Student: How does an antibody grip a hydrophobic patch ringed by acidic side chains? That is the problem posed by this site on a bacterial carrier domain-containing protein.

The target sequence is: MDEATIRKNLKRWILDHSKVAVRGDLQDDTPILEQGILSSLDIVEFVLYIESLRGEEVDTDAIEPEVFTSVETLWKGFFEPLRKSA

The starting Fv is: VH: EVQLVESGGGLVQPGRSLRLSCTASGFNVEFAHVSWVRQAPGKGLEWVAEIIQDKGEVHTEYAESVKGRFTISRDDSKSIVYLQMNSLRTEDTALYYCTRLDFSFYSKGRHLNYIMDVWGKGTTVTVSS VL: DIQMTQSPSSVSASVGDRVTITCRASQSDVYYVNWYQQKPGKAPKLLIYATSYLASGVPSRFSGSGSGTDFTLTISSLQPEDFASYFCQQGRSSPYTFGGGTKVEME

Here is the predicted structure of the unmutated complex.
């Protein structure tokens, strides 16, 4: 699954699970927690979805809250390392 | 700058009420996870109550020692979190801090680890005859 | 509720000493413990989160370790600014209980 498809799927999941009206398209840098689009109560379910997109479980002990700031930080934190094989 | 400033403390008699205010700046209080933590004179820290909104639903929790007497609420237009304290007792005498909670996620057990990353200076409540 | 038992309640130490503070959880499923430093007349400040990760700006003389029910905070070489009270806290589930605190004071 390519980067553009992963980013699109992340945005779709976020919009499907939000009760906050988002003006226009969700941008890659839109602050999803700060604007209440998602809350910490959504995070466990969201990580399960992210694992399904990764095709594998997250194998780190702790993930910093900054990773959940936006689609951009989600990409960098959960997906970019997977695609950096040479 | 992210800040929390508490106010509304004072000296009151047992059985009376007080309302504490926590004024937030530098972040959106509506979507923040906010708690009250208190510290009796010369004693340790005790978590008191928390408030968070998710999917238009307000979630609150209380320490057993205050349940039924204290109510946490907020006014998003003023960026204020309140602690309404009714039926005050001498053991409620403490410095009351407002805090913001943040979290990390970890894969073992798939749950969050909550921290209090922002603290106010506190406001003092003294309950005495 | 998860109880956090902290020891010792106080430590008399000199500048340069190694100080170790322990915290025991009543349940083995807390996984991680957070540590806070409180100087007299000030609000607590996050020192260590998730057992071993230093908060921003915290000197490397502070370290944390532990697992299961037993957790430690270590100050490898005590500095004058480290005389304070220290609290552990479980962040697993509400109520997010604190240990009773350890006062580190000048000998």
């Amino acid at each position: 699954m390519d980067e553009a498809t992963i980013r699109k799927n992340l945005k779709r999941w976020i919009l499907d699970h939000s009760k906050v009206a988002v003006r226009g398209d969700l941008q890659d840098d839109t602050p999803i927690l700060e604007q209440g689009i998602l809350s910490s109560l959504d995070i466990v379910e969201f990580v399960l979805y992210i694992e399904s997109l990764r095709g594998e479980e997250v194998d780190t002990d702790a993930i910093e809250p900054e990773v959940f700031t936006s689609v951009e930080t989600l990409w960098k934190g959960f997906f970019e390392p997977l695609r950096k094989s040479a | 700058e992210v800040q929390l400033v508490e106010s509304g403390g004072g000296l009151v008699q047992p059985g009376r009420s007080l309302r504490l205010s926590c004024t937030a700046s530098g972040f959106n209080v509506e979507f923040a996870h906010v708690s009250w933590v208190r510290q009796a004179p010369g004693k340790g820290l005790e978590w008191v109550a928390e408030i968070i909104q998710d999917k238009g639903e307000v979630h609150t929790e209380y320490a057993e020692s205050v349940k039924g007497r204290f109510t946490i609420s907020r006014d998003d237009s003023k960026s204020i979190v309140y602690l309404q304290m009714n039926s005050l007792r001498t053991e409620d005498t403490a410095l009351y801090y407002c805090t913001r909670l943040d979290f990390s996620f970890y894969s073992k057990g798939r749950h969050l680890n909550y921290i209090m990353d922002v603290w106010g200076k506190g406001t003092t409540v003294t309950v005495s005859s | 509720d998860i109880q956090m038992t902290q020891s010792p309640s106080s430590v008399s130490a000199s500048v340069g000493d190694r100080v170790t503070i322990t915290c025991r959880a009543s349940q083995s499923d807390v996984y991680y413990v957070n540590w806070y430093q409180q100087k007299p007349g000030k609000a607590p400040k996050l020192l260590i989160y998730a057992t071993s990760y230093l908060a921003s700006g915290v000197p490397s003389r502070f370290s944390g370790s532990g697992s299961g029910t037993d957790f430690t905070l270590t100050i490898s070489s005590l500095q004058p600014e480290d005389f304070a009270s220290y609290f552990c806290q479980q962040g697993r589930s509400s109520p997010y209980t604190f240990g009773g605190g350890t006062k580190v004071e000048m000998e």

Tutor: It has to cover the nonpolar surface while accommodating the charges around it. Every structure and every effect on binding here comes from computation, with no measurement behind it. Numbering runs sequentially along each chain; binder residues carry VH or VL, and the rest are the target's.

Student: VH R110 lies against target L48 and forms salt bridges with E51 and E57. What does VH R110N do?

Tutor: Predicted affinity is about the same, so the starting design remains the parent. The pose shifts, the asparagine only grazes V44 and L48, and VH D54 stops packing against S39. Those salt bridges appear dispensable, at least with this replacement.

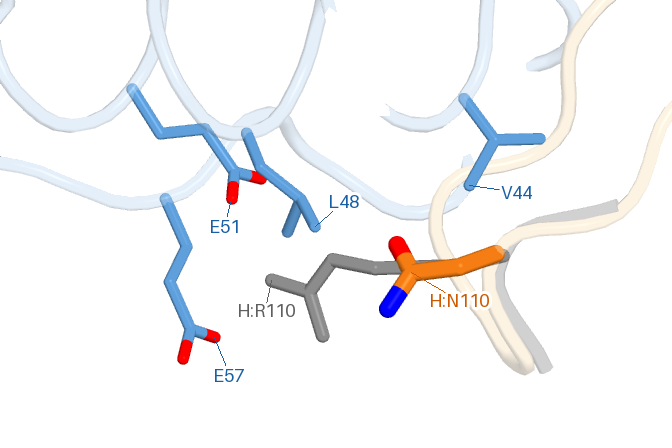
VH R110N, with the old side chain gray, the new one orange, and target V44, L48, E51 and E57 blue. Only one of the repeated predictions is pictured each time, with dashes for its possible hydrogen bonds; the description keeps to bonds found in a majority of the models.

Student: VH D54 hydrogen-bonds to S39, touches S39 and L41, and sits near D42. How does VH D54H fare?

Tutor: It ranks better and becomes the parent. Histidine keeps the S39 hydrogen bond and the L41 contact, so the gain probably comes from removing a negative charge beside target D42.

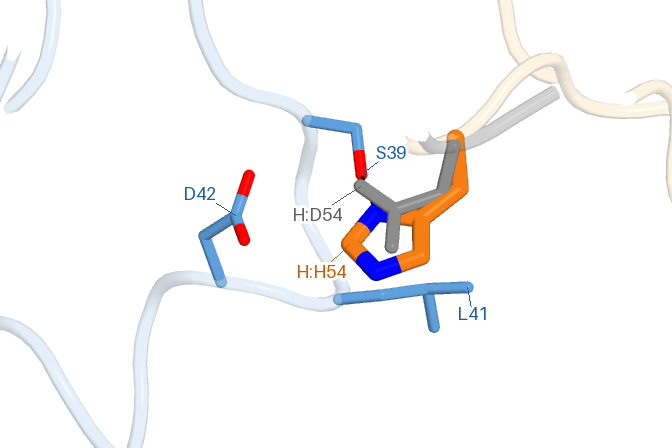
VH D54H beside target S39, L41 and D42.

Student: In this parent, VH Y114 rests on S40 and hydrogen-bonds to it. What about VH Y114P?

Tutor: The mutant ranks far worse, and no reliable pose emerges. Proline lacks the ring hydroxyl and restricts the backbone, which may distort CDR-H3.

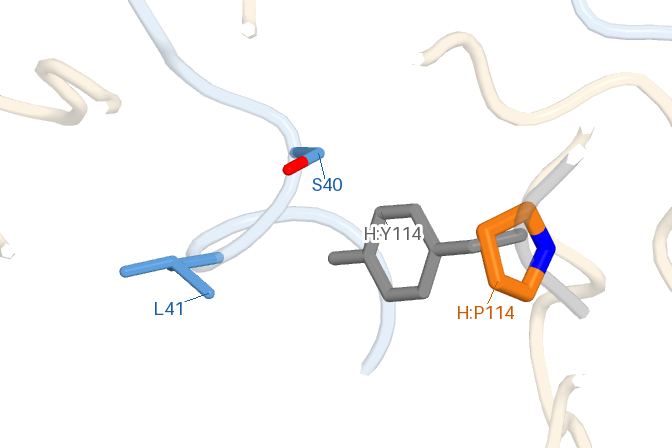
VH Y114P laid onto the parent's pose, with target S40 and L41.

Student: And VH R110T, replacing the arginine that reaches L48, E51 and E57?

Tutor: Predicted affinity is far lower, with no dependable placement on the target. Since asparagine is tolerated, lost charge alone cannot explain it. Threonine's branching near the backbone may suit the loop poorly.

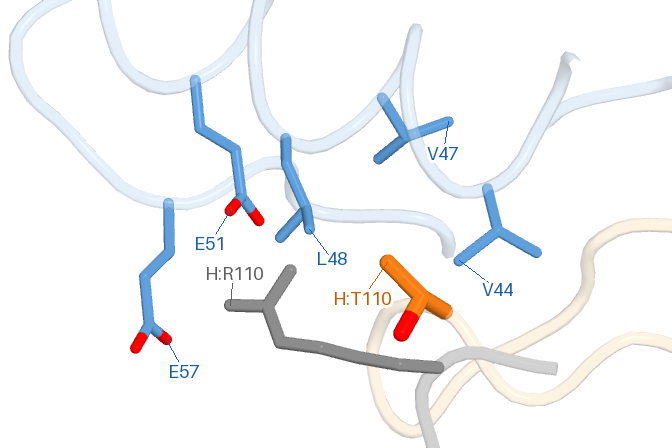
VH R110T near target V44, V47, L48, E51 and E57.

Student: VH R110F trades those same arginine contacts for an aromatic ring. What happens?

Tutor: This is a far poorer predicted binder, again without a trustworthy pose. Perhaps the position accepts polar side chains that are unbranched near the backbone more readily than a rigid ring, but there are no contacts to confirm that.

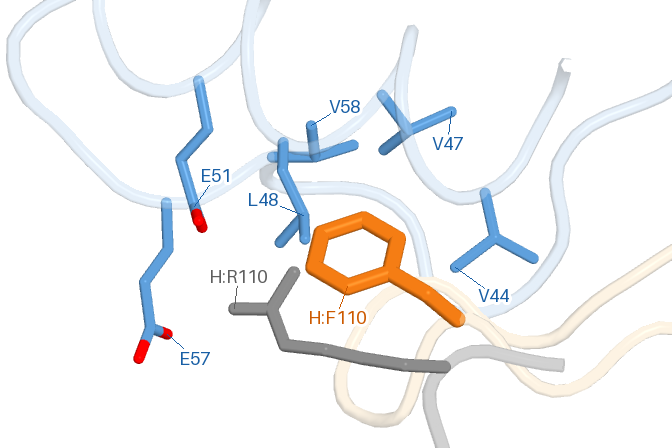
VH R110F among target V44, L48, E51, E57 and V58.

Student: VH F31 lies across E34, Q35 and G36. What comes of VH F31N?

Tutor: The ranking hardly moves, and the parent stays. Asparagine touches Q35 and G36 and hydrogen-bonds to the backbone of E34 and Q35, while VH S107 swaps a bond to the V58 backbone for one to that of D61. Polar bonds seem to compensate for the ring.

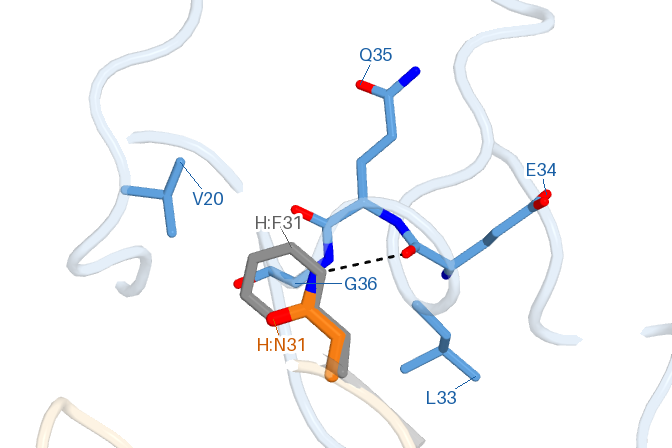
VH F31N next to target E34, Q35 and G36.

Student: VH D102 sits against P65. How does VH D102T compare?

Tutor: Predicted affinity increases greatly, and this mutant is the new parent. Threonine scarcely reaches P65, so added contact does not explain it. More likely, it helps to remove a carboxylate that is costly to shield from water beside a proline on an acidic target.

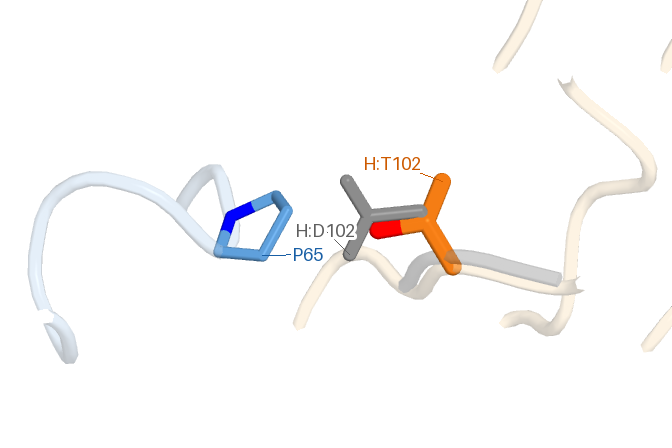
VH D102T with target P65.

Student: VH F105 contacts V44, V47, I63 and F68 and makes a backbone hydrogen bond with I63, while VH L112 touches S40 and I43. What does VH F105T/L112Q do?

Tutor: It ranks far worse and cannot be placed with confidence. Polar side chains probably cover the hydrophobic patch poorly, though the two edits' effects cannot be separated.

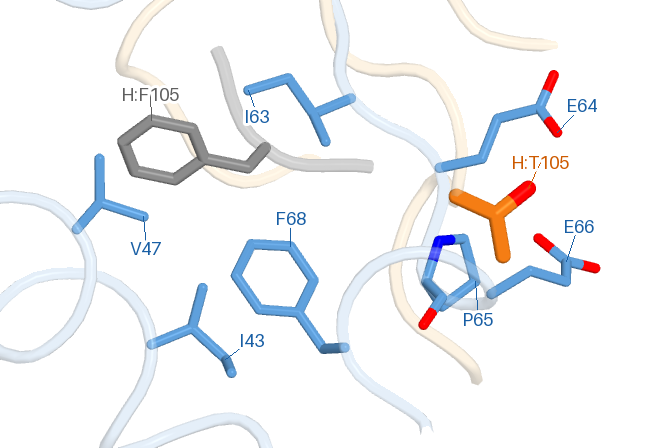
VH F105T laid onto the parent's pose, near target I43, V47, I63 and F68.

Student: VH H54 bonds to S39 and touches L41, and VH T102 grazes P65. What about VH H54V/T102M?

Tutor: The modelled interaction gets much weaker. Valine keeps the L41 contact but loses the S39 bond, methionine settles against P65, and VH K55 loses its hydrogen bond to the H17 backbone. The missing bonds or the methionine's bulk could be responsible.

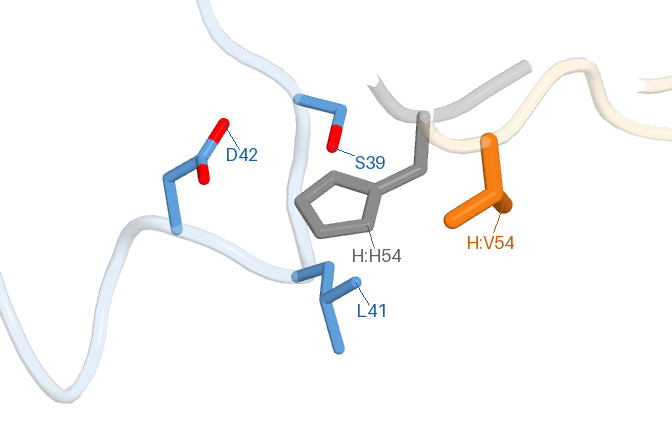
VH H54V beside target S39, L41 and D42.

Student: VH F103 nestles among L33, S40, I43 and F68, and VH R110 still meets L48, E51 and E57. How does VH F103H/R110I fare?

Tutor: Predicted affinity decreases sharply, leaving no credible pose. Histidine may be too polar for that pocket, but isoleucine branches like the threonine in VH R110T, so either edit might suffice.

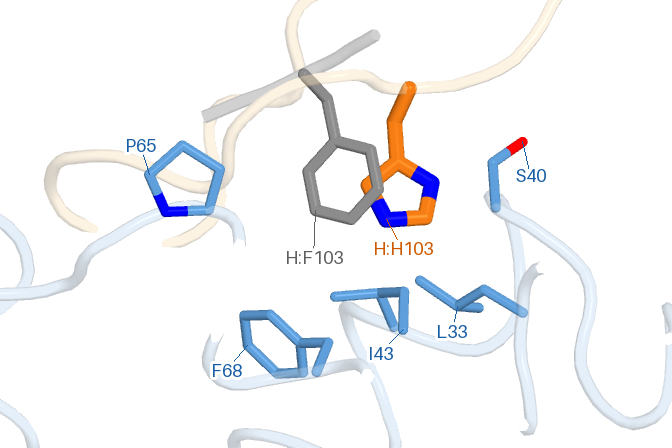
VH F103H among target L33, S40, I43, P65 and F68.

Student: VH F105G removes the ring that lies on V44, V47, I63 and F68. What follows?

Tutor: The mutant is a poorer predicted binder. The backbone bond to I63 survives, and neighbours rearrange: VH Y106 leaves D61 for V47 and I63, and VH L112 leaves S40 for V44. They seem to make up for the ring only in part.

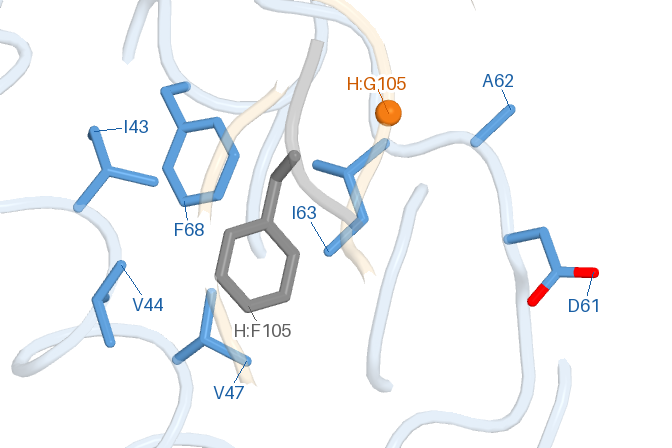
VH F105G with target V44, V47, I63 and F68.

Student: In the parent, VH Y106 touches D61 and VL Y53 touches A62. What about VH Y106G/VL Y53R?

Tutor: Predicted affinity is higher, and both edits carry forward. The glycine only brushes D61, while the arginine keeps the A62 contact, hydrogen-bonds to that backbone and forms a salt bridge with E64. VH L112 gains V44, VH S107 leaves V58, and VH R110 loses L48 and E57. The new charge pair is a plausible cause, but neither edit is tested alone.

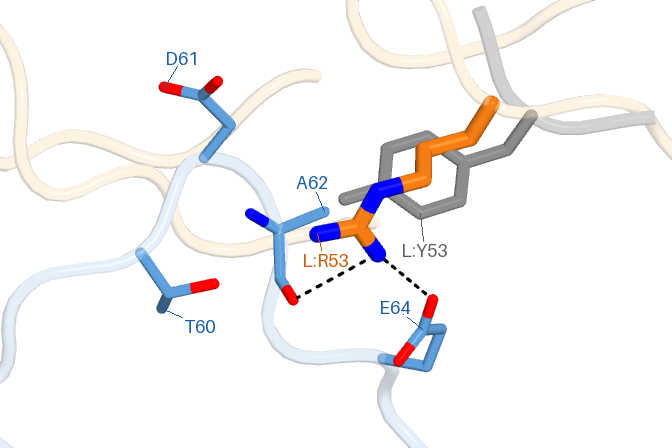
VL Y53R near target T60, D61, A62 and E64.

Student: VL Y32 leans on D61 and hydrogen-bonds to it. How does VL Y32G compare?

Tutor: It ranks far worse. Glycine makes no lasting target contact. Although some new contacts form nearby, VH F105, VH S107 and VL R53 lose their bonds to the backbone of I63, T60 and A62, respectively. The tyrosine may hold this target loop in register.

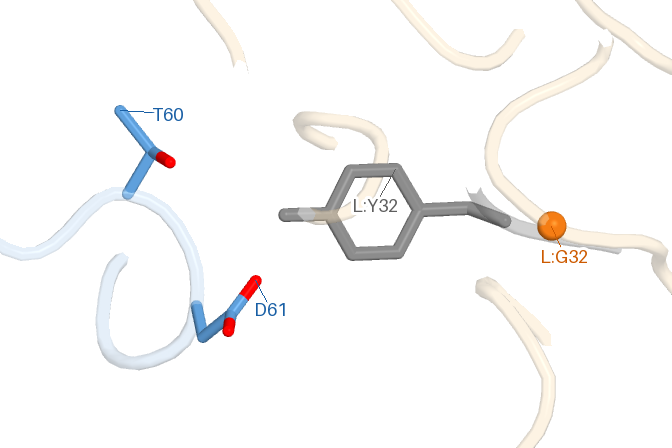
VL Y32G with target T60 and D61.

Student: VL A50 only just reaches A62. What does VL A50D do?

Tutor: The modelled interaction is essentially unchanged, so the parent stands. Aspartate and VL Y32 both contact A62, VH S104 meets P65, and VL R53 shifts its packing from A62 to E64. The extra contact may offset the cost of another acid.

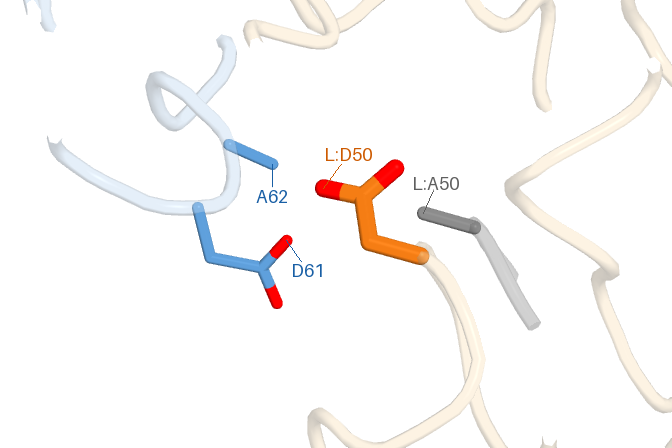
VL A50D beside target D61 and A62.

Student: And VH T102P, where threonine lightly touches P65?

Tutor: Predicted affinity is much lower, and the pose is uncertain. Being uncharged is apparently not enough here; proline may bend the backbone leading into VH F103.

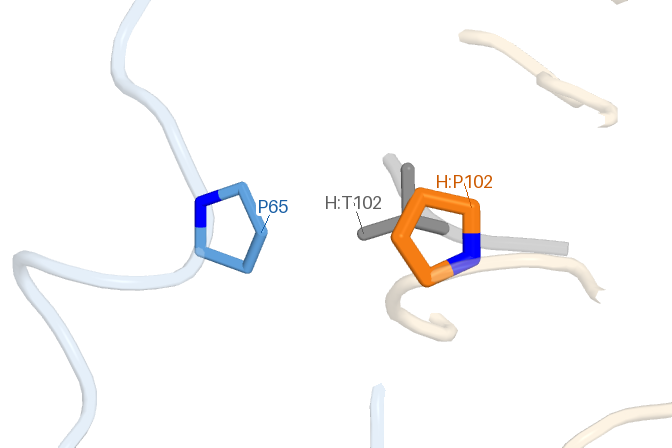
VH T102P laid onto the parent's pose, with target P65.

Student: VH F31 now contacts Q35 and G36, and VH F105 contacts V47 and I63, with its backbone bond to I63. What comes of VH F31M/F105W?

Tutor: That makes a much poorer predicted binder. Methionine retains only G36. Tryptophan spreads over I43, V47, T60, I63 and F68, but the backbone bond disappears, as do the links from VH K55 to H17 and D42 and from VH K108 to D61. The larger ring may push the interface out of alignment, though the methionine could contribute.

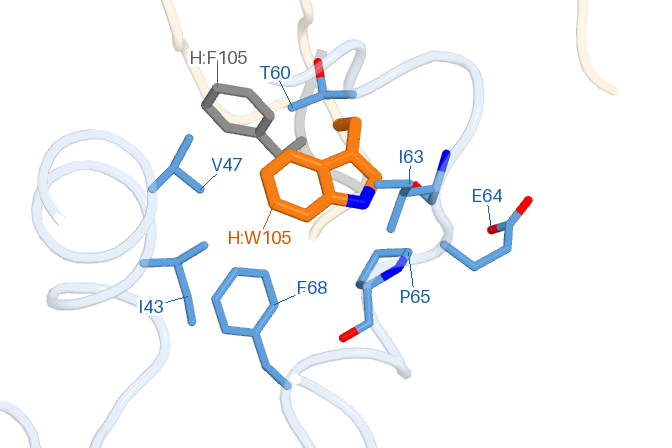
VH F105W among target I43, V47, T60, I63 and F68.

Student: VL Y32H puts a different ring where tyrosine touches and bonds to D61. How does it fare?

Tutor: The modelled interaction gets weaker. Histidine hardly reaches D61, the bonds to the I63 and T60 backbone vanish as they do with glycine, and VH K108 loses its D61 salt bridge. A smaller ring seems to substitute only partly for tyrosine's length and hydroxyl.

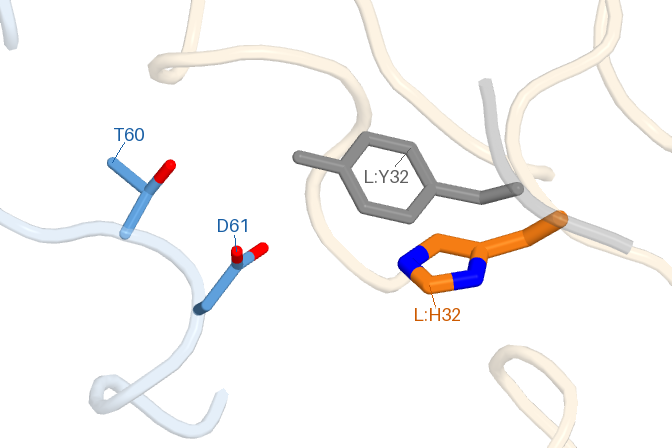
VL Y32H with target T60 and D61.

Student: VH K55 bonds to the H17 backbone, touches K19 and pairs with D42, while VH F105 holds V47 and I63. What about VH K55Y/F105L?

Tutor: Predicted affinity decreases steeply. Tyrosine contacts S18, K19, L38, S39 and D42, hydrogen-bonding to D42 and the S39 backbone. Leucine keeps the phenylalanine's partners and backbone bond. Losing the salt bridge may outweigh the new contacts, but leucine could also fill the patch less well.

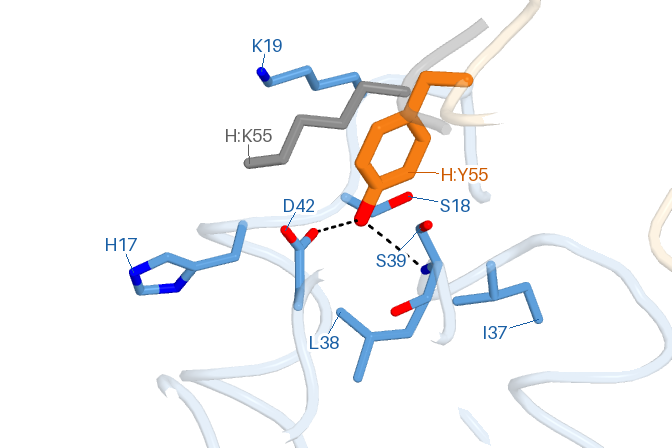
VH K55Y near target H17, S18, K19, L38, S39 and D42.

Student: Which design is best overall?

Tutor: The one carrying VH D54H/D102T/Y106G and VL Y53R. It ranks far better than the start, and its interface is predicted with confidence.

Its sequence is: VH: EVQLVESGGGLVQPGRSLRLSCTASGFNVEFAHVSWVRQAPGKGLEWVAEIIQHKGEVHTEYAESVKGRFTISRDDSKSIVYLQMNSLRTEDTALYYCTRLTFSFGSKGRHLNYIMDVWGKGTTVTVSS VL: DIQMTQSPSSVSASVGDRVTITCRASQSDVYYVNWYQQKPGKAPKLLIYATSRLASGVPSRFSGSGSGTDFTLTISSLQPEDFASYFCQQGRSSPYTFGGGTKVEME

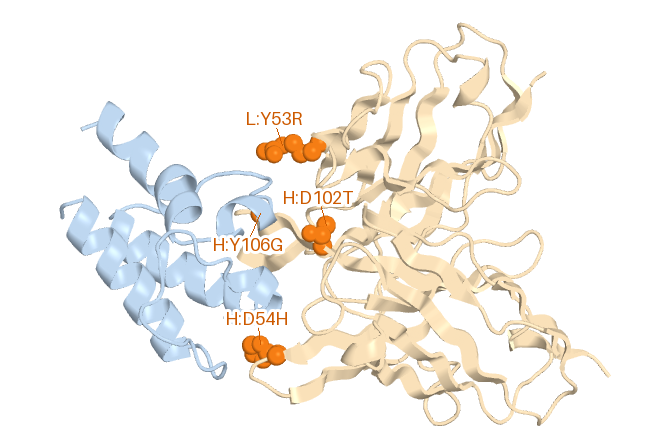
The whole final complex, with the target pale blue, the binder pale orange and side chains that differ from the start as orange spheres.

Student: So what does this target want from a binder?

Tutor: The predictions favor a hydrophobic centre from CDR-H3: VH F103 against L33, I43 and F68, VH F105 on V47 and I63 with its backbone bond intact, and VH L112 over I43 and V44.

Around it, they favor positive side chains facing the acids: VH K55 with D42, VH K108 with D61, and VL R53 with E64, the last alongside VH G106. VH R110 pairs with E51, although asparagine serves about equally in the starting design. They also prefer VH H54 and VH T102 to aspartates, and a tyrosine at VL 32 to bond with D61.

They argue against proline at VH 102 or 114, threonine or phenylalanine at VH 110, and shrinking VL Y32 or stripping the ring from VH F105. Extra contact is best avoided when it costs the salt bridges and backbone hydrogen bonds that appear to keep the interface aligned.